# Mutating an antibody Fv against an archaeal LexA-type domain protein

The target was an archaeal protein annotated as containing a LexA repressor DNA-binding domain, and the sequence used may be only one domain of it.

Target sequence: MSRKLTEFQKKVYDFIKEHNEMIVSNVPKNMRGAIPSLKNAGLIETFRKPVTQWASKKKLFVKSINKKHP

Starting antibody Fv: VH: QVQLQESGPGLVKPSETLSLTCTVSGGSISVSSYEWGWIRQPPGKGLEWIGSITSGGFTDYNPSLKSRVTISVDTSKNQFSLKMNSMTAADTAVYYCARYGDDDDDDEDYYFFDDFAYWGQGTLVTVSS VL: QSALTQPPSVSGAPGQRVAISCTGSSAFIEDFFRVHWYQQLPRTAPKLLIYGNNKRPSGVPDRFSGSQSGTSASLVITGLQPEDEADYFCQSLDSNTLAEVFGTGTKVTVL

Structure prediction before any mutation:
Amino acid sequence: MSRKLTEFQKKVYDFIKEHNEMIVSNVPKNMRGAIPSLKNAGLIETFRKPVTQWASKKKLFVKSINKKHP
Amino acid sequence: QVQLQESGPGLVKPSETLSLTCTVSGGSISVSSYEWGWIRQPPGKGLEWIGSITSGGFTDYNPSLKSRVTISVDTSKNQFSLKMNSMTAADTAVYYCARYGDDDDDDEDYYFFDDFAYWGQGTLVTVSS
Amino acid sequence: QSALTQPPSVSGAPGQRVAISCTGSSAFIEDFFRVHWYQQLPRTAPKLLIYGNNKRPSGVPDRFSGSQSGTSASLVITGLQPEDEADYFCQSLDSNTLAEVFGTGTKVTVL
Repeated sequence: MSRKLTEFQKKVYDFIKEHNEMIVSNVPKNMRGAIPSLKNAGLIETFRKPVTQWASKKKLFVKSINKKHP
Repeated sequence: QVQLQESGPGLVKPSETLSLTCTVSGGSISVSSYEWGWIRQPPGKGLEWIGSITSGGFTDYNPSLKSRVTISVDTSKNQFSLKMNSMTAADTAVYYCARYGDDDDDDEDYYFFDDFAYWGQGTLVTVSS
Repeated sequence: QSALTQPPSVSGAPGQRVAISCTGSSAFIEDFFRVHWYQQLPRTAPKLLIYGNNKRPSGVPDRFSGSQSGTSASLVITGLQPEDEADYFCQSLDSNTLAEVFGTGTKVTVL
């Protein structure tokens, strides 16, 4: 059973969900602090991938995990 | 090494608009991972965050100032700017531009921190008739 | 209402240890309380001293250290030196407003 989100966590989750998938460096600095706890709650995930198909260096990305409720 | 330099008028009349510009050198303002901020310090007092802007144009403002503050980016000049309307004597302060700490691809902990790692030298703005 | 309270001043003799507290109000949530520290020498811009509670940027001596528990944080200076005489500010995020908040500031005096 997951904890109820704090208002901070909810604000950050809604921001990430609105963008679906984004590079973490584009998440405003004042929102990033909720990413570890949202990941632990199973609401978002992080992963590394190249920014472009030709880039050799991978960047950290975040995306919302699809939930089956509204 | 990135350097930031504030510029603008040192004297502003009450009720008028302050306009400050931060010129960035030693790095590009258009790098998508960078985020920029304005902080002020009244003489002899503490620091107050004014607002921040991402390279993608997302702005966030101190709620106490939000109604009269606008932060913008001019990538062609490698600058970002602060406008603050309706200035009063209480707005007399040293104004700093700053950049949040670098994102390091190999240090995931760093992504979660909102420290200001780079600061301009500051510019004193006095509000007086 | 200050959201991050620091003592106005602390002092110590050269070589001694001083500690500066930074205490968050109810606007801060301990699960998300991350604190950064800045040193401000007279008539200069603040300089990042500690980030992420306890991490030192390159060039900051290891006699500076930080810690955090709950909504309280501490900056410790060991082996106090005359050049450490400065103002010190903590910073954290107000989780309700998403505002970056600086502490009330502490003047360190070296006796």

The site centred on the target's V27–M31 loop and the helical residues on either side. It extended to F8, K11 and F15 in one direction and to the strand residues R48, K59 and L60 in the other. In the starting design, the acidic and aromatic heavy-chain CDR-H3 reached from target K29 to the strands, while the light chain gathered around target F8 and N30. Numbering is sequential along each chain and follows no antibody scheme.

Nothing was measured in a lab: every structure was predicted, and every effect was judged from a model's assessment of the interface. Each step was compared with the template, meaning the best design up to that point.

## Step 1: heavy-chain Y111D

Heavy-chain Y111D left the design about as likely to bind, by the model. In CDR-H3, the tyrosine had rested on target V24 and L60 and made a backbone hydrogen bond to R32, whereas aspartate held no lasting contact. Neighbouring heavy-chain Y110 moved onto target L60, which may have made up for the missing ring. The starting design remained the template.

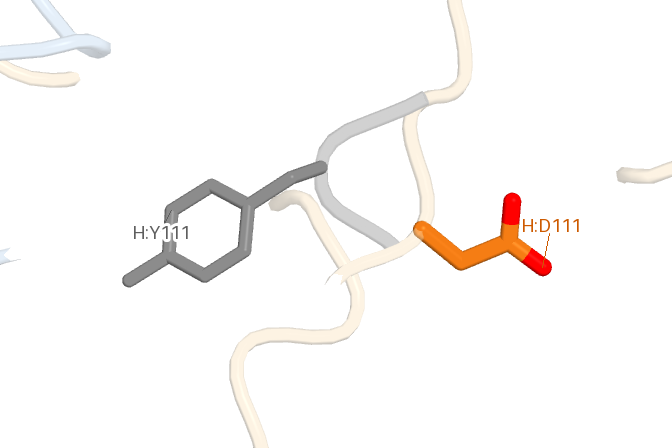
Heavy-chain Y111D, with the old binder laid onto the new pose, the old side chain gray and the new one orange; target residues, blue in the close-ups, are too distant to appear here. These views use one predicted model apiece and draw its polar contacts as dashes; some don't hold up in repeat predictions, and the text doesn't count them.

## Step 2: heavy-chain G101P

The model saw no real difference with heavy-chain G101P, and it was set aside. Glycine and proline both only grazed target K29, so this template apparently had room for a stiffer CDR-H3 residue. Elsewhere, heavy-chain F58 gained contact with target N26, while heavy-chain D105 lost its salt bridge to target K59.

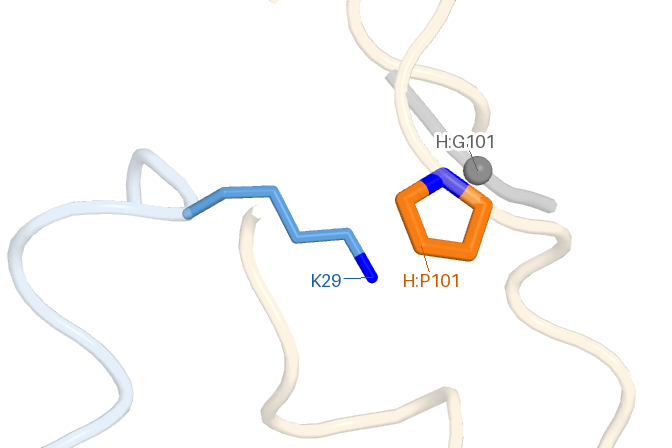
Heavy-chain G101P beside target K29.

## Step 3: heavy-chain Y111F

With heavy-chain Y111F, the design became far more likely to bind, by the model. Phenylalanine kept the tyrosine's contacts with target V24 and L60 and also settled against R32, I35 and P36. Its backbone now hydrogen-bonded to that of target G33. Nearby, heavy-chain D105 reached target L60, and heavy-chain D106 formed a salt bridge with target R48.

Removing the hydroxyl probably let the ring sit more snugly in this largely nonpolar patch, where a polar group would be costly to bury. That reading also fits step 1: if tyrosine was using the patch poorly, replacing it with aspartate would have cost little. This variant became the template.

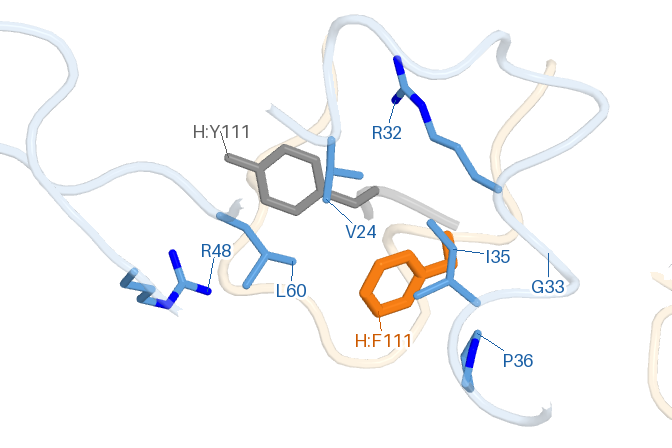
Heavy-chain Y111F among target V24, R32, G33, I35, P36, R48 and L60.

## Step 4: light-chain V35A and S95T

Light-chain V35A and S95T together made binding more likely in the model, and both were carried forward. In CDR-L3, serine had only brushed target F8, while threonine lay against it, plausibly because the extra methyl group gave the ring a nonpolar surface to meet. Position 35 in CDR-L1 had no regular target contact with either residue. Threonine offered the more visible explanation, but an indirect effect of the alanine could not be excluded.

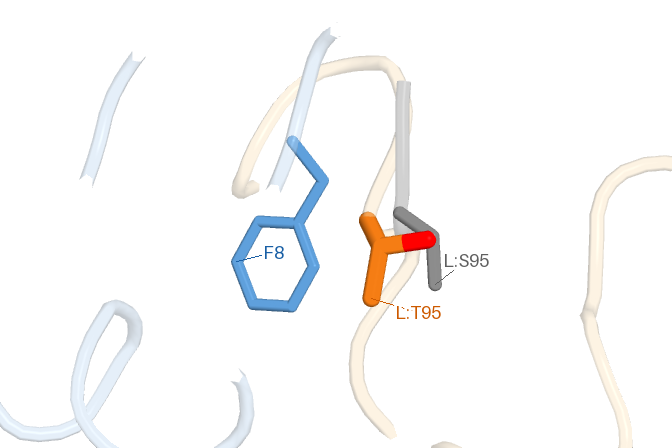
Light-chain S95T next to target F8.

## Step 5: heavy-chain S32G

The model rated heavy-chain S32G less likely to bind, so the serine stayed. This CDR-H1 residue had made a backbone hydrogen bond to target S25, which glycine did not maintain. Heavy-chain S33 bonded to target S25 instead, but heavy-chain F112 came away from target P36. Glycine's flexibility may have loosened a loop that helped position the binder.

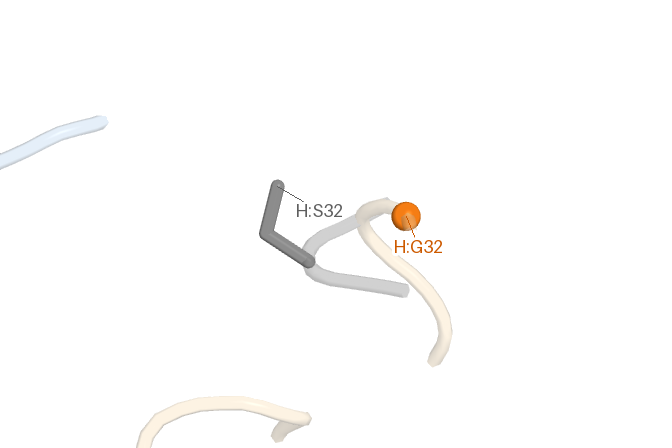
Heavy-chain S32G, with the old binder laid onto the new pose and no target residue near enough to draw.

## Step 6: heavy-chain D106Q, light-chain F32W and L98S

Combining heavy-chain D106Q with light-chain F32W and L98S made the design far less likely to bind, by the model. The variant could not be placed reliably on the target, leaving only the old contacts as evidence. Heavy-chain D106 had paired with target R48, and light-chain F32 had covered target F8, Q9 and G33. Light-chain L98 had leaned on target F8 and M31, with a backbone hydrogen bond to N30.

The lost charge, the bulkier ring or the lost hydrophobic side chain could each have contributed. None of the mutations was kept.

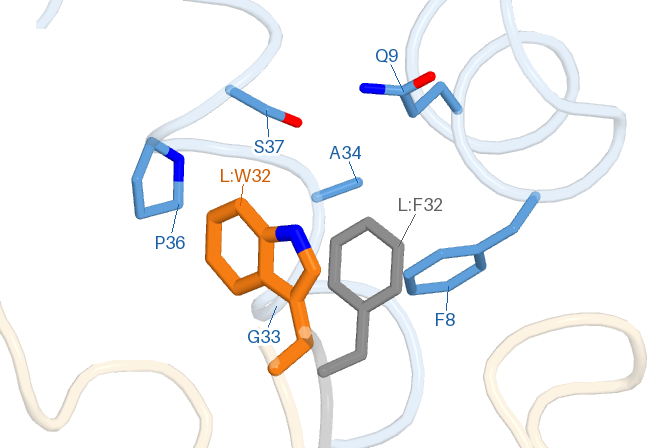
Light-chain F32W, laid onto the earlier design's pose, with target F8, Q9, G33, A34, P36 and S37.

## Step 7: light-chain L93F

Light-chain L93F left the predicted likelihood of binding essentially unchanged. The CDR-L3 leucine had touched target N30, and the larger phenylalanine reached F8 as well. Light-chain F33 also met both target residues, but light-chain L98 lost its backbone hydrogen bond to N30. The gains and the loss may have cancelled, and the template kept leucine.

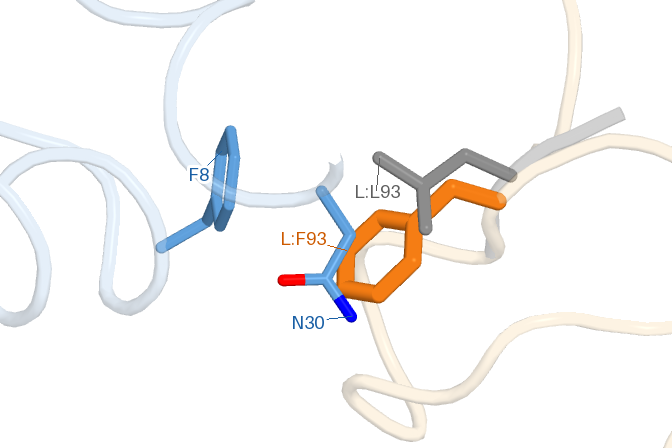
Light-chain L93F with target F8 and N30.

## Step 8: heavy-chain D114G, light-chain T95V

After heavy-chain D114G and light-chain T95V, the model found binding far less likely, and the pair was dropped. No dependable bound structure emerged. The aspartate had lain against target K29, where its negative charge presumably suited the lysine, and the threonine had lain against target F8. Glycine removed that charge and may have slackened CDR-H3, while valine kept threonine's shape without its hydroxyl. Their effects could not be separated.

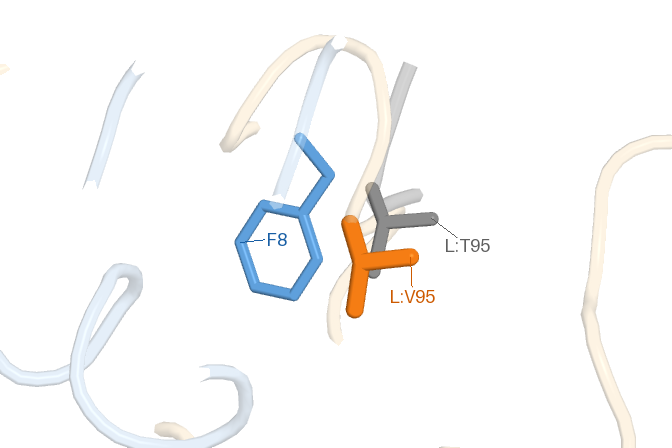
Light-chain T95V, laid onto the earlier design's pose, beside target F8.

## Step 9: light-chain L93E

Light-chain L93E was far less likely to bind, by the model, and was discarded. Leucine had sat against target N30, whereas the glutamate variant had no trustworthy placement. A carboxylate near target F8 and M31 would probably be partly buried without good compensation, even with K29 in the vicinity. Since phenylalanine had been tolerated on the same template, the position appeared to need a nonpolar side chain.

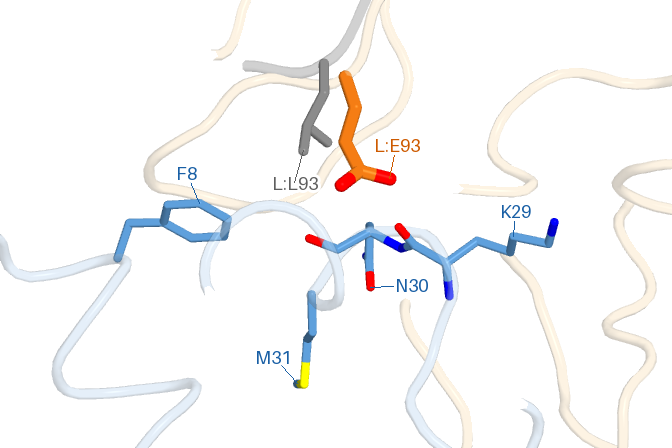
Light-chain L93E, laid onto the earlier design's pose, with target F8, K29, N30 and M31.

## Step 10: heavy-chain D60S, D102E and F112Y

The model judged the combination of heavy-chain D60S, D102E and F112Y more likely to bind, and it became the template. In CDR-H2, D60 had simply rested against target N30 in the preceding template, while the smaller serine hydrogen-bonded to it. In CDR-H3, D102 had skimmed target K29 and glutamate made no persistent contact. Tyrosine at 112 covered target G33 and P36 just as phenylalanine had.

Heavy-chain T54 also gained contact with target N26, and heavy-chain F58 with target M22. This suggested a closer fit of CDR-H2, though no single mutation could be credited.

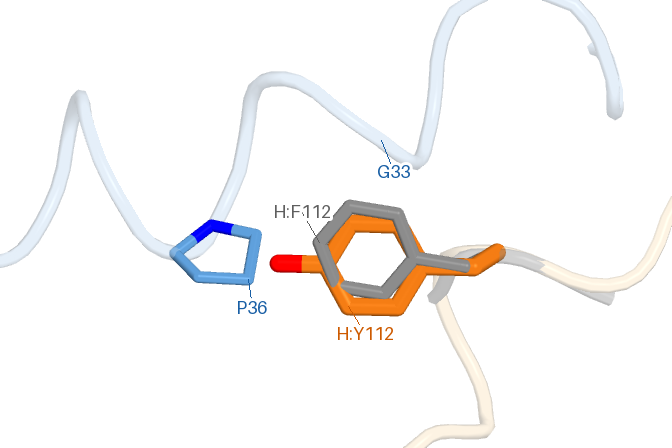
Heavy-chain F112Y against target G33 and P36.

## Step 11: heavy-chain V31S, light-chain K55N and L93F

Heavy-chain V31S with light-chain K55N and L93F made predicted binding far less likely, and the template stood. The first two positions, in CDR-H1 and CDR-L2, had no sustained target contact before or after. Phenylalanine again added target F8 to its contact with N30. However, the hydrogen bonds from heavy-chain S60 to target N30 and from heavy-chain F111 to target G33 disappeared, as did the salt bridge from heavy-chain D105 to target R48. The binder seemed to have shifted, but the contacts did not show which mutation was responsible.

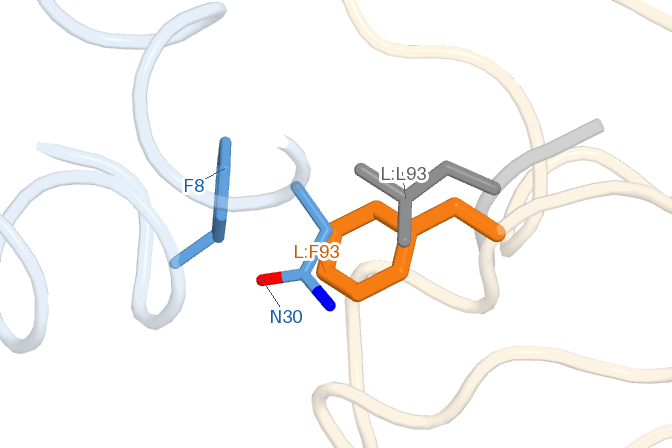
Light-chain L93F in the triple variant, with target F8 and N30.

## Step 12: light-chain F32V

By the model, light-chain F32V was neither more nor less likely to bind. The CDR-L1 ring had lain on target F8 and G33, which the shorter valine scarcely reached, and heavy-chain D114 also lost contact with target K29. The ring's contacts therefore seemed dispensable, although the template retained it.

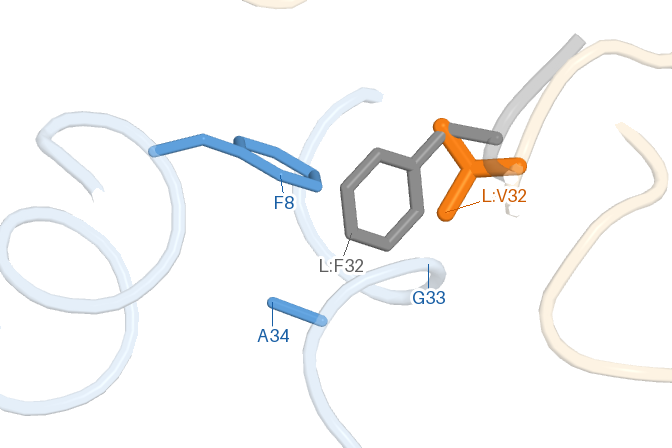
Light-chain F32V near target F8, G33 and A34.

## Step 13: heavy-chain G101P, light-chain L93F

Pairing heavy-chain G101P with light-chain L93F left the design far less likely to bind in the model, and neither was adopted. In this template the glycine made a backbone hydrogen bond to target K29. Proline, which restricts the backbone and has no amide hydrogen, lost that bond. Phenylalanine touched target F8 and N30 as before, while heavy-chain Y112 came off target G33 and P36.

Each mutation had been neutral alone on an earlier template. Either they interfered with each other, or the interface had since changed in a way that no longer accommodated one of them.

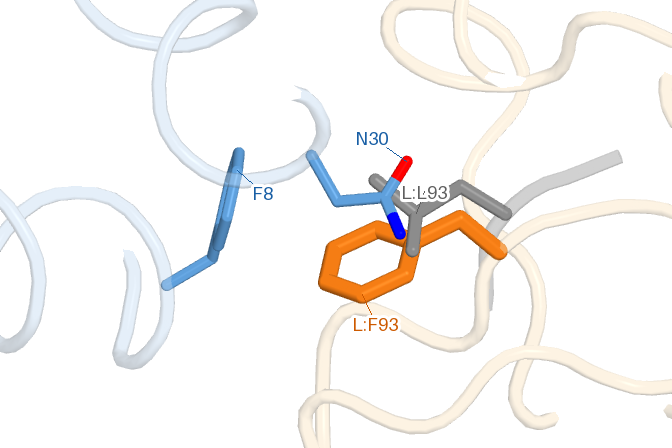
Light-chain L93F in the double variant, with target F8 and N30.

## Step 14: heavy-chain F113Y

Heavy-chain F113Y made no appreciable difference to the modelled chance of binding and was not kept. Both residues hydrogen-bonded to target K29 through the backbone, an interaction that a ring hydroxyl would not be expected to disturb.

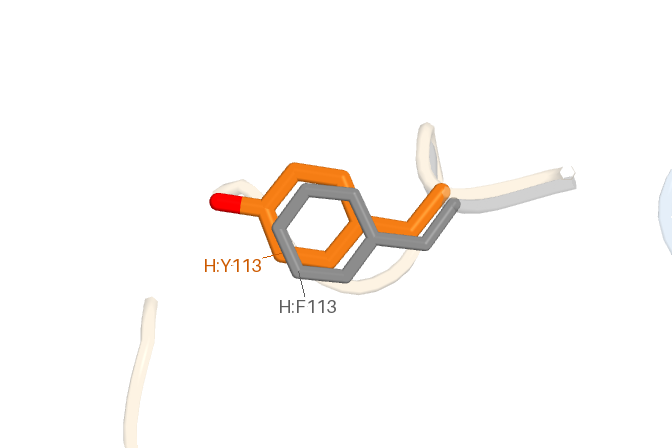
Heavy-chain F113Y, with no target residue close enough to draw.

## Step 15: heavy-chain Y112F

The reversion heavy-chain Y112F was about as likely to bind as the template, by the model. Either ring covered target G33 and P36, so the hydroxyl appeared unimportant here. This suggested that the gain in step 10 had come from heavy-chain D60S, D102E or both. Tyrosine stayed in the template.

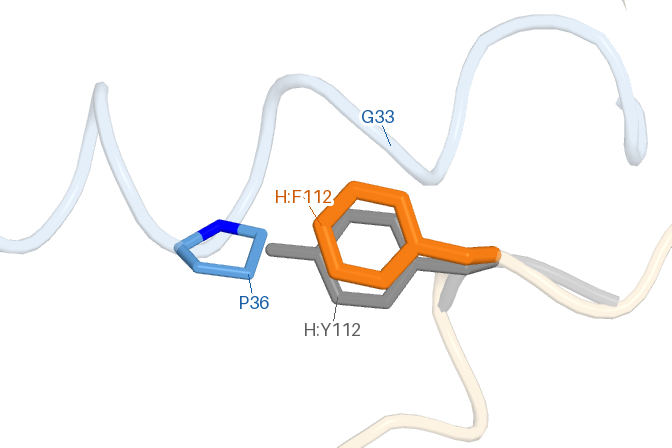
Heavy-chain Y112F against target G33 and P36.

## Step 16: heavy-chain F58L

With heavy-chain F58L, the predicted likelihood of binding held level. The CDR-H2 phenylalanine had spanned target F15, H19, M22 and N26, while leucine met F15 and P28. Hydrogen bonds to target S25 and N26 were lost, and heavy-chain D105 gained a salt bridge to target K59. A smaller hydrophobic residue on F15 was apparently sufficient, but the mutation was not carried forward.

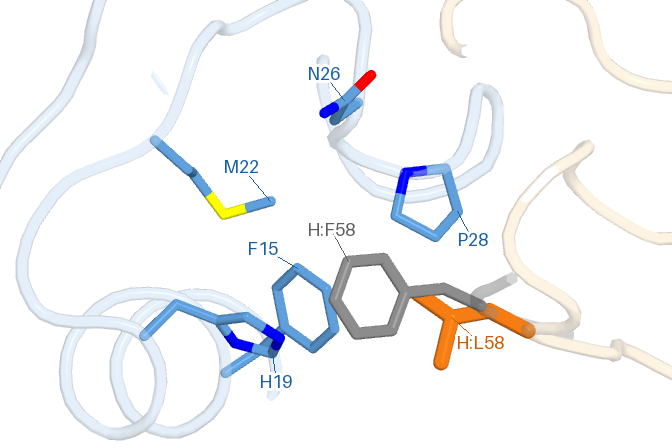
Heavy-chain F58L with target F15, H19, M22, N26 and P28.

## Step 17: heavy-chain F113Y, light-chain F32V

Heavy-chain F113Y and light-chain F32V together left binding about equally likely in the model, as each had alone. Tyrosine preserved the backbone bond to target K29, and valine again made only glancing contact with target F8 and G33. Heavy-chain S32, Y112 and D114 lost contacts with target S25, P36 and K29 respectively, at no evident cost. The template was unchanged.

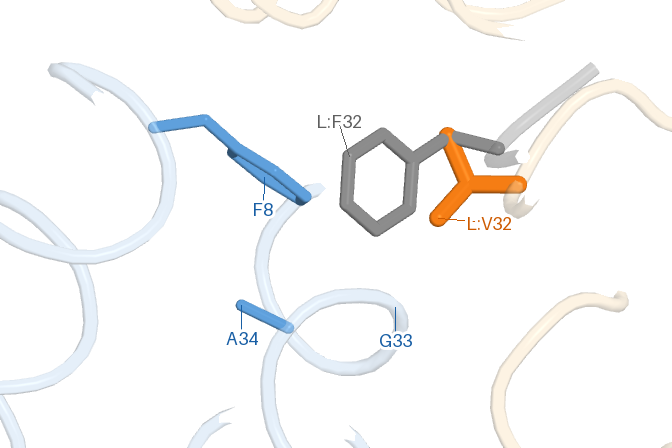
Light-chain F32V in the double variant, near target F8, G33 and A34.

## The resulting design

The best design was the template from step 10, carrying heavy-chain D60S, D102E, Y111F and F112Y with light-chain V35A and S95T. By the model it was far more likely to bind than the starting design, although its interface was predicted with only moderate confidence.

Final sequence: VH: QVQLQESGPGLVKPSETLSLTCTVSGGSISVSSYEWGWIRQPPGKGLEWIGSITSGGFTSYNPSLKSRVTISVDTSKNQFSLKMNSMTAADTAVYYCARYGEDDDDDEDYFYFDDFAYWGQGTLVTVSS VL: QSALTQPPSVSGAPGQRVAISCTGSSAFIEDFFRAHWYQQLPRTAPKLLIYGNNKRPSGVPDRFSGSQSGTSASLVITGLQPEDEADYFCQSLDTNTLAEVFGTGTKVTVL

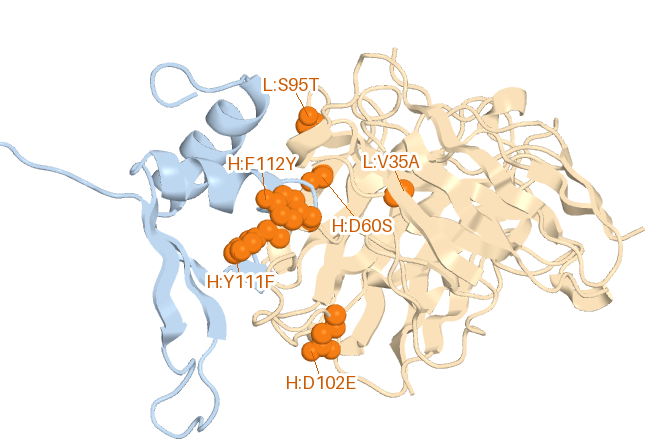
The whole final complex, with the target pale blue, the binder pale orange and the side chains that differ from the start as orange spheres.

## What this target wanted from a binder

The predictions most clearly favored phenylalanine at heavy-chain 111, set into the patch formed by target V24, R32, I35, P36 and L60. Around the central loop, the favored design surrounded target K29 with heavy-chain E35, D103 and D114 and with backbone hydrogen bonds from heavy-chain G101 and F113. It met target N30 with a small polar serine at heavy-chain 60 and leucines at light-chain 93 and 98. Light-chain T95 lay on target F8, and the acidic heavy-chain D105 and D106 paired with target R48. Most of these roles were inferred from contacts or combined mutations.

The predictions allowed either phenylalanine or tyrosine at heavy-chain 112 and 113, and smaller hydrophobic residues at heavy-chain 58 and light-chain 32. They disfavored a negative charge at light-chain 93 and glycine at heavy-chain 32. They also went against the combinations that removed heavy-chain D106 and light-chain L98, or heavy-chain D114 and light-chain T95. Phenylalanine at light-chain 93 and proline at heavy-chain 101 looked risky, because their tolerance as single mutations did not carry over to combinations on a later template.